Substitutions in a minibinder against a bacterial PEGA domain-containing protein

The target was a PEGA domain-containing protein from bacteria.

Target sequence: MSQIWSLMAKKSLLITAAGAMLFLSGCAGSTQFGAAKISSDPEGAEVVNLRDNSHLGTTPVNVSFAGDAGTSEFMTIQLRKQGYIDKITTFWVNKRHKTALEADDNAIDISVTLEKTGNN

Starting binder sequence: QERKRLEKLFKEFMEFFQEFLKEIAEEGDEEAERLRREFLEFFEDFLRIFTRFLAEGDDEQAERLLEAVQKEFREEFYQNFVLPREARRQQ

Structure prediction before any mutation:
Amino acid sequence: MSQIWSLMAKKSLLITAAGAMLFLSGCAGSTQFGAAKISSDPEGAEVVNLRDNSHLGTTPVNVSFAGDAGTSEFMTIQLRKQGYIDKITTFWVNKRHKTALEADDNAIDISVTLEKTGNN
Amino acid sequence: QERKRLEKLFKEFMEFFQEFLKEIAEEGDEEAERLRREFLEFFEDFLRIFTRFLAEGDDEQAERLLEAVQKEFREEFYQNFVLPREARRQQ
């Protein structure tokens, strides 16, 4: 008896197909969206998602999430900029918008101030 | 020396987190249960990243992560659990 229905596998399949979400347009009622806008002072910091070491871009950068309605996404990120101390921050995003566009319009703002390592 | 300090900070966080979950469980309502699950998921992500930094020998980043997570836990717990329930008791 090793055959099991895995909700994790279904969620993983949906996340894996994030780049092909247009192909999955039939799941609107069970999927909701959240978004965050990551910015820094000074701008131009590389943003790394510490969960998987993926690079999200350079500030300012938008990130978005899709998944089960009403669930939260935690992000733990590291901002890197030459001449500044690497900064780790974490934040919480609820997935509660029915479309990615609505989520992007209501993205939470994550603003990070970087500290210099010393004299440049 | 950094590893010994880091182990102390981690132990203190673990004690805080265990007490935190106990307080949520004592409320027993549906909102408290949802918060407990969400904080447990966040904690699991923290452990995965923390363990990876330790395996890489990057104790400095492990400590920065721990500090960021402790700050976020305290803020979210206070704002989303403590304050709303204190406001209800004082009505």
């Amino acid at each position: 008896m090793s055959q099991i229905w895995s909700l994790m596998a279904k969620k993983s399949l949906l996340i894996t197909a994030a780049g092909a979400m247009l192909f999955l347009s039939g799941c609107a009622g069970s999927t909701q969206f959240g978004a965050a806008k990551i910015s820094s002072d000074p701008e131009g910091a590389e943003v790394v998602n510490l969960r998987d070491n993926s690079h999200l871009g350079t500030t300012p950068v938008n990130v978005s999430f899709a998944g089960d309605a009403g669930t939260s996404e935690f992000m733990t990120i590291q901002l890197r900029k030459q001449g500044y101390i690497d900064k780790i921050t974490t934040f919480w995003v609820n997935k509660r918008h029915k479309t990615a566009l609505e989520a992007d319009d209501n993205a939470i703002d994550i603003s990070v101030t970087l500290e210099k390592t010393g004299n440049n | 020396q950094e590893r010994k300090r880091l182990e102390k900070l981690f132990k203190e966080f673990m004690e805080f987190f265990q007490e935190f979950l106990k307080e949520i469980a004592e409320e027993g309502d549906e909102e408290a249960e949802r918060l407990r699950r969400e904080f447990l998921e966040f904690f699991e992500d923290f452990l995965r990243i923390f363990t990876r930094f330790l395996a890489e020998g990057d104790d400095e980043q492990a400590e920065r992560l721990l500090e960021a997570v402790q700050k976020e836990f305290r803020e979210e717990f206070y704002q989303n659990f403590v304050l709303p329930r204190e406001a209800r008791r004082q009505q």

All structures and outcomes came from comparing computed predictions, and none was measured.

1. The first step made Q61Y and A68S in binder helix 3, where Q61 had hydrogen-bonded to target Q78 and A68 had rested on target I88. The pair amounted to a downgrade in predicted binding. The binder shifted, Y61 met target D86 and I88, and S68 bonded to target T90. These gains apparently did not offset losing the Q78 bond and binder F42's contact with T90.

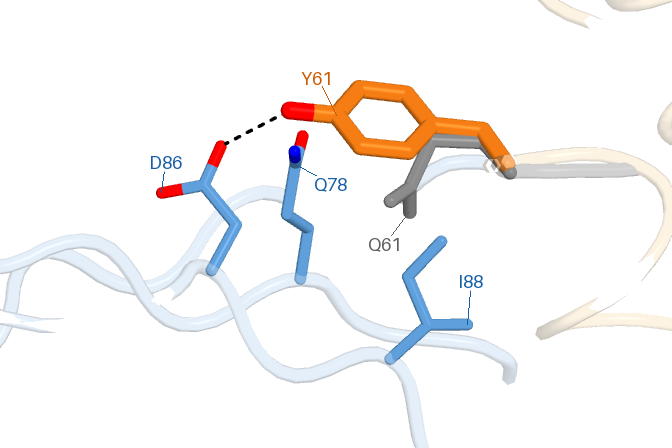
Q61Y near target Q78, D86 and I88, with the old binder overlaid on the new pose (old side chain gray, new orange, target residues blue). In every panel, a dashed line is a polar contact in that particular model; some don't hold up in repeat predictions, and the text doesn't count them.

2. The starting binder, still the parent sequence, next received I49F, F53Y and R64V. In helix 2, I49 had touched target L50, R51 and T76, and F53 target L50 and I88; R64 in helix 3 had only grazed the target. Predicted affinity decreased sharply. The binder could not be placed reliably, perhaps because larger side chains crowded the patch around target L50.

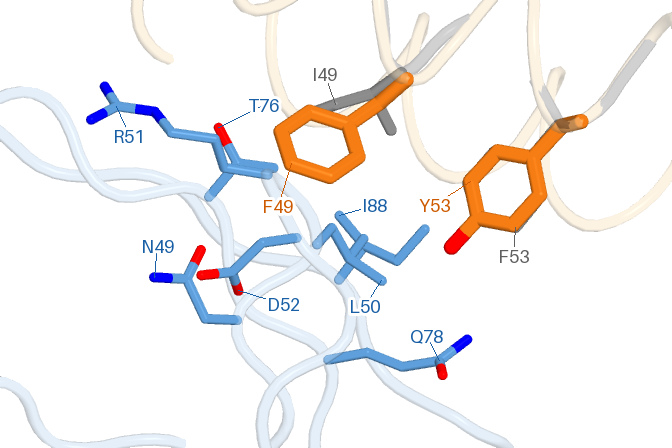
I49F and F53Y laid onto the earlier pose, near target L50, R51, T76 and I88.

3. This step combined E38Q, F39K and F53L in helix 2. E38 had bonded to target S72 and, like F39, touched target W92, while F53 had covered target L50 and I88. The model indicated a much weaker interface. No dependable pose emerged; removing two aromatic rings, one in favor of a charge, may have cost too much hydrophobic packing.

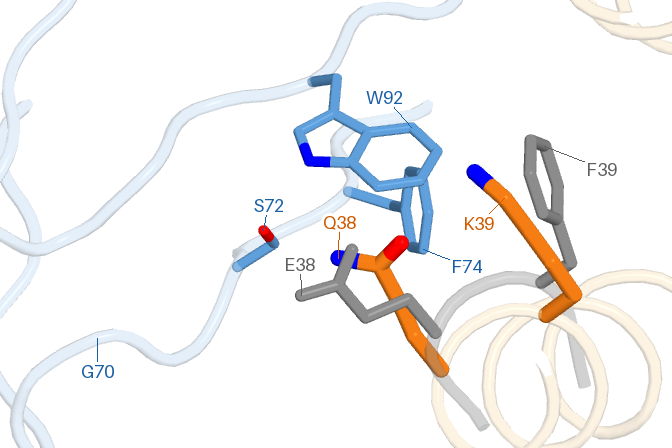
E38Q and F39K laid onto the earlier pose, near target S72, F74 and W92.

4. E38R, I49Y and E76D altered two glutamates that had flanked target W92 and the isoleucine beside target L50. Their main predicted effect was to weaken the interaction greatly. The pose was too uncertain to yield contacts, although this second result with a ring at position 49 hinted that space there was limited.

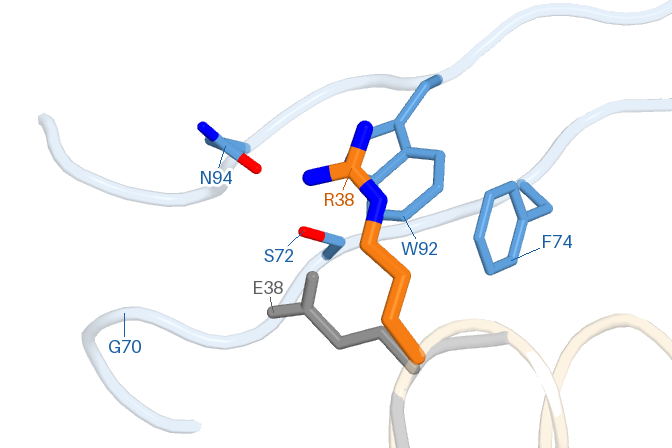
E38R laid onto the earlier pose, near target S72, W92 and N94.

5. Next came F42Q, R52A and E76N. F42 had lain against target F74 and T90, R52 had bonded to the backbone of target L50 and R51, and E76 had touched target W92. Relative to the parent sequence, predicted affinity fell. Q42 and N76 still reached F74 and W92, respectively, but A52 made no lasting contact, and the binder moved so that helix 1 met target W5. Losing the ring and the backbone bonds plausibly contributed.

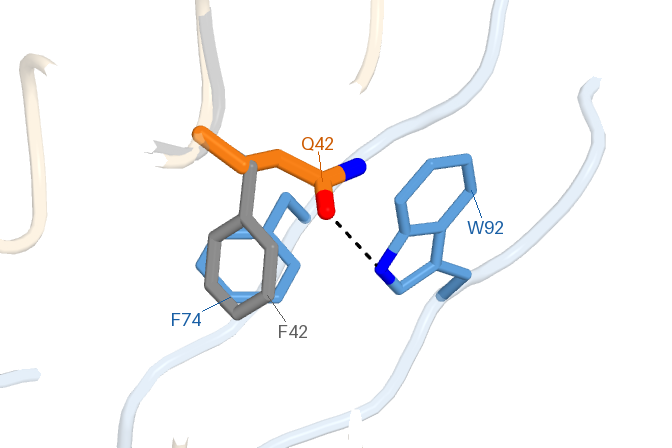
F42Q near target F74 and W92, with the old binder overlaid on the new pose.

6. K4E and F10L changed two helix 1 residues that had no persistent contact with the target. The pair was a large upgrade to predicted binding, and the variant became the parent sequence. Neither new residue engaged the target, but the pose shifted, and binder F77 replaced binder E76 against target W92. Direct contacts did not explain the gain; altered packing among the helices was one possibility.

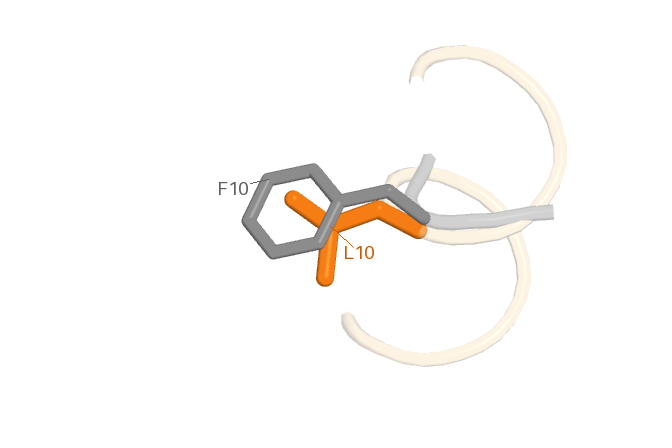
F10L, with the old binder overlaid on the new pose and no target residue close enough to show.

7. F39Y and N80T replaced residues that now touched target F74 and W92, respectively. The variant's computed affinity decreased steeply. In the shifted pose, Y39 met W92, T80 met target L7, and binder F77 left W92. The added hydroxyl or the branched threonine may have disturbed the packing around that tryptophan.

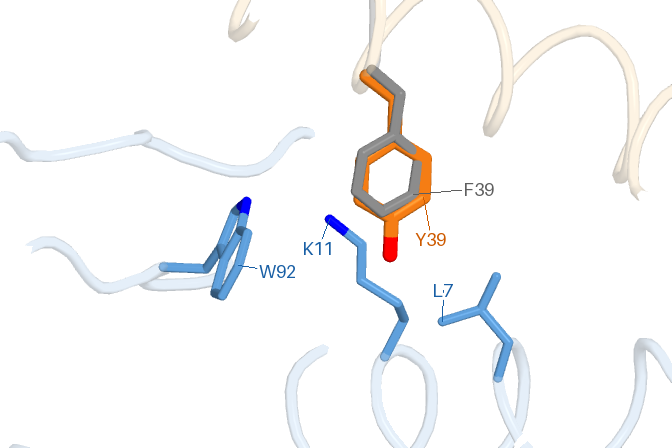
F39Y near target L7, K11 and W92, with the old binder overlaid on the new pose.

8. This step made R34S, R64Q and N80E. R34 had brushed target L7, R64 had leaned on target I85, and N80 on target W92. In the model, the interface weakened considerably. S34 made no stable contact, E80 stayed on W92, and Q64 bonded to the backbone of target D86 and I88 as the binder moved. These contacts offered no clear explanation for the loss.

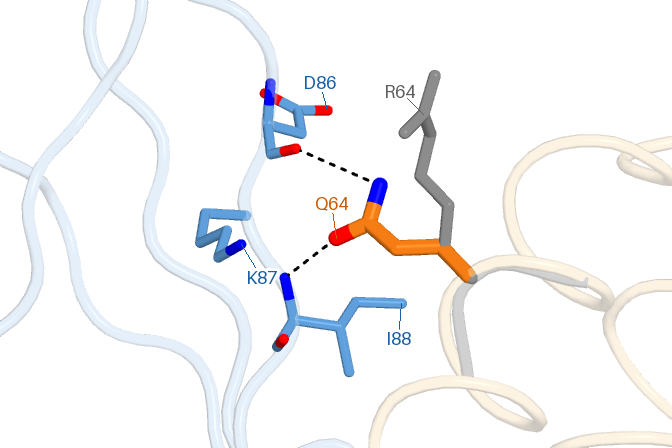
R64Q near target D86, K87 and I88, with the old binder overlaid on the new pose.

9. R34K, Q61K and R64E revisited the arginines near target L7 and I85, along with the glutamine bonded to target Q78. The central result was a far weaker predicted interaction. K61 and E64 bonded to the target backbone at D86 and I88, respectively, while binder A68 lost I88. The missing Q78 bond, or a new negative charge near D86, could have been responsible.

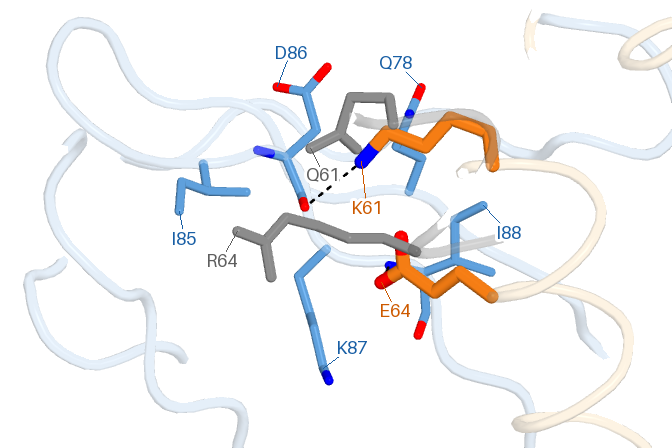
R64E and Q61K near target Q78, I85, D86 and I88.

10. F42M, E72S and E76Y spanned helices 2 and 3. F42 had touched target F74 and E72 target T90, while E76 no longer had a steady partner. Against the parent sequence, predicted affinity rose, and all three substitutions were kept. M42 reached target F74 and W92, and Y76 lay on W92 and bonded to target S72. Binder S72 bonded to the side chain and backbone of T90, which also gained a bond from the backbone of binder A68. The small serine may have let helix 3 settle closer to this strand, although its share was not isolated.

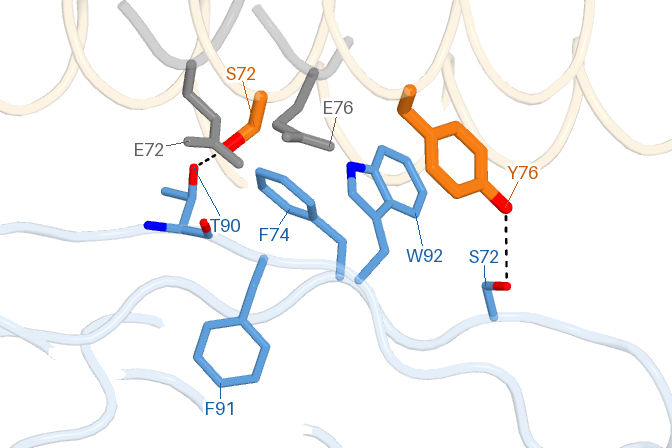
E72S and E76Y near target S72, F74, T90 and W92.

11. Q1S, D45E and Y76R followed. Q1 had lacked a regular contact, D45 had formed a salt bridge with target R51, and Y76 had engaged target S72 and W92. The set was an upgrade to predicted binding and was carried forward. E45 kept the salt bridge, packed against target R51 and F74, and bonded to target T76, probably because its extra methylene extended its reach. Binder R76 lay on W92 and bonded to target N94, while S1 remained free.

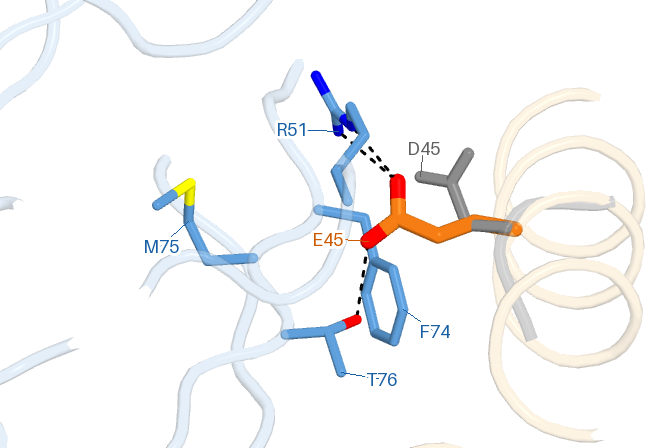
D45E near target R51, F74 and T76.

12. This step made F39M, E45P and R76Y. F39 and R76 had rested on target W92, R76 had also bonded to target N94, and E45 had linked target R51, F74 and T76. Modelled affinity decreased greatly. M39 scarcely reached W92, Y76 lacked the N94 bond, and P45 only touched R51, which now had the like-charged binder R48 nearby. Proline probably strained helix 2 as well as removing the salt bridge.

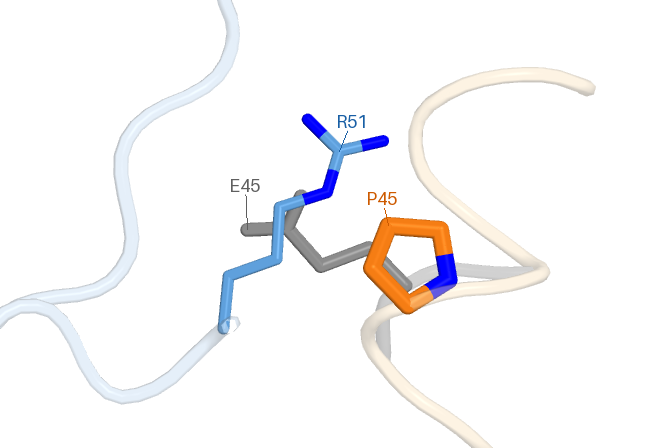
E45P beside target R51, with the old binder overlaid on the new pose.

13. E44D, Q61Y and A68H were tried together. E44 had no regular partner, Q61 had bonded to target Q78, and both Q61 and A68 had touched target I88. The model reported a weaker interface. Y61 traded Q78 for target D86, and H68 spread over target I88, T89 and T90, but binder E45, L65 and S72 each lost a packing contact. The bulkier residues may have held their neighbors off the target.

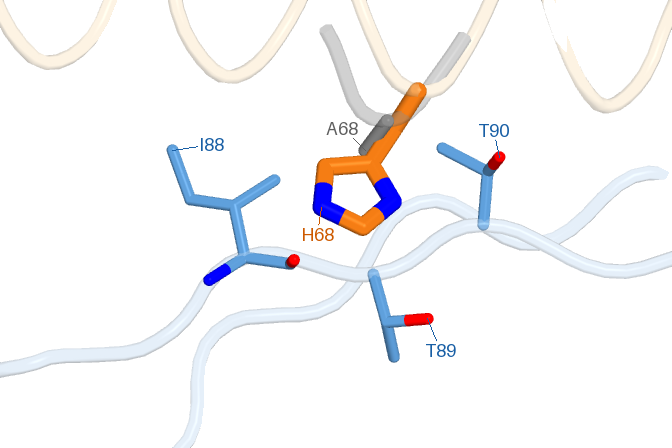
A68H near target I88, T89 and T90.

14. Q61Y, S72Q and R76H replaced helix 3 residues that had hydrogen-bonded to target Q78, T90 and N94, respectively. The chief predicted consequence was a much weaker interaction. Y61 again bonded to target D86, Q72 lay across target T90, F91 and W92, and H76 touched W92. All three original side-chain partnerships lost their hydrogen bonds, and packing seemed a poor replacement.

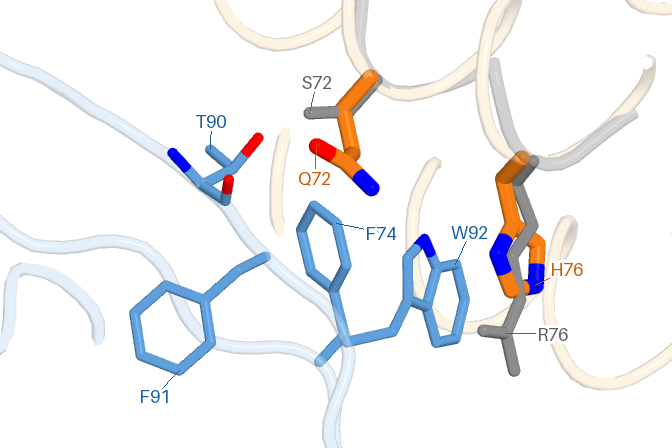
S72Q and R76H near target T90, F91 and W92, with the old binder overlaid on the new pose.

15. E45K, F53W and R76I changed the salt-bridge partner of target R51, the ring on target L50 and I88, and the arginine at target W92 and N94. Predicted affinity dropped far below that of the parent sequence. No trustworthy pose was found. Repulsion between K45 and R51 was a plausible cause, though W53 may also have fitted poorly and I76 could not supply the N94 bond.

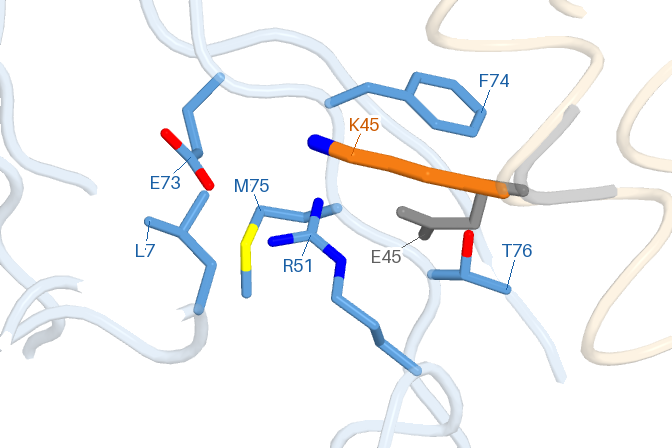
E45K laid onto the earlier pose, near target R51, F74 and T76.

16. R34I, E38Q and E45Y all lay in helix 2. R34 had skimmed target G70, E38 had bonded to target S72, and E45 had engaged target R51, F74 and T76. The combination was a downgrade to predicted binding. In a shifted pose, I34 was unengaged, Q38 touched only target W92, and Y45 hydrogen-bonded to R51. A neutral tyrosine probably could not make up for the salt bridge and the other lost bonds.

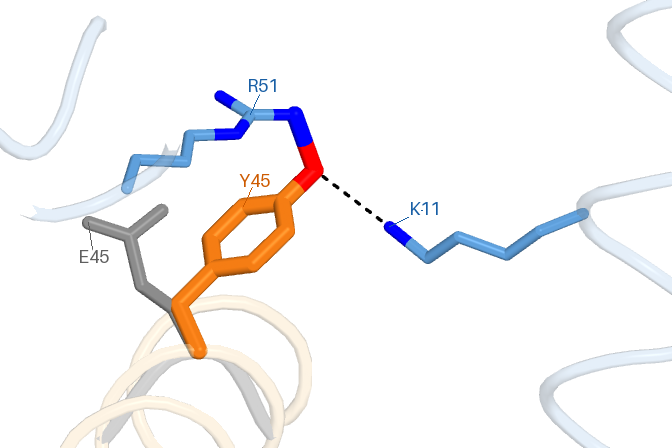
E45Y near target K11 and R51, with the old binder overlaid on the new pose.

The best design came from step 11 and carried Q1S, K4E, F10L, F42M, D45E, E72S and E76R. Its interface was modelled with confidence, and its predicted binding was far better than at the start.

Final sequence: SERERLEKLLKEFMEFFQEFLKEIAEEGDEEAERLRREFLEMFEEFLRIFTRFLAEGDDEQAERLLEAVQKSFRERFYQNFVLPREARRQQ

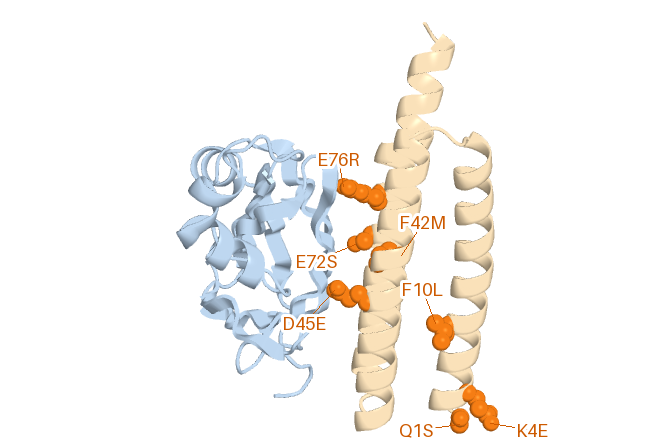
The final complex, with the target pale blue, the binder pale orange and the substituted side chains as orange spheres.

The predictions favor two helices that cover the target's exposed hydrophobic residues and hydrogen-bond around them. On helix 2, this means F39 and M42 over the patch formed by target W92 and F74, I49 and F53 around target L50, and a glutamate at 45 reaching target R51 and T76. Binder E38 and R52 add bonds to target S72 and the L50 backbone. On helix 3, it means glutamine at 61 for target Q78, leucine at 65 and alanine at 68 on target I88, serine at 72 for target T90, and arginine at 76 for target W92 and N94. Away from the interface, binder E4 and L10 are favored as a pair.

The predictions argue against losing the negative charge at binder position 45, enlarging 49 or 68, and the replacements tried for F39, F53, Q61 and R64. Because every step combined substitutions, each of these preferences remains an inference.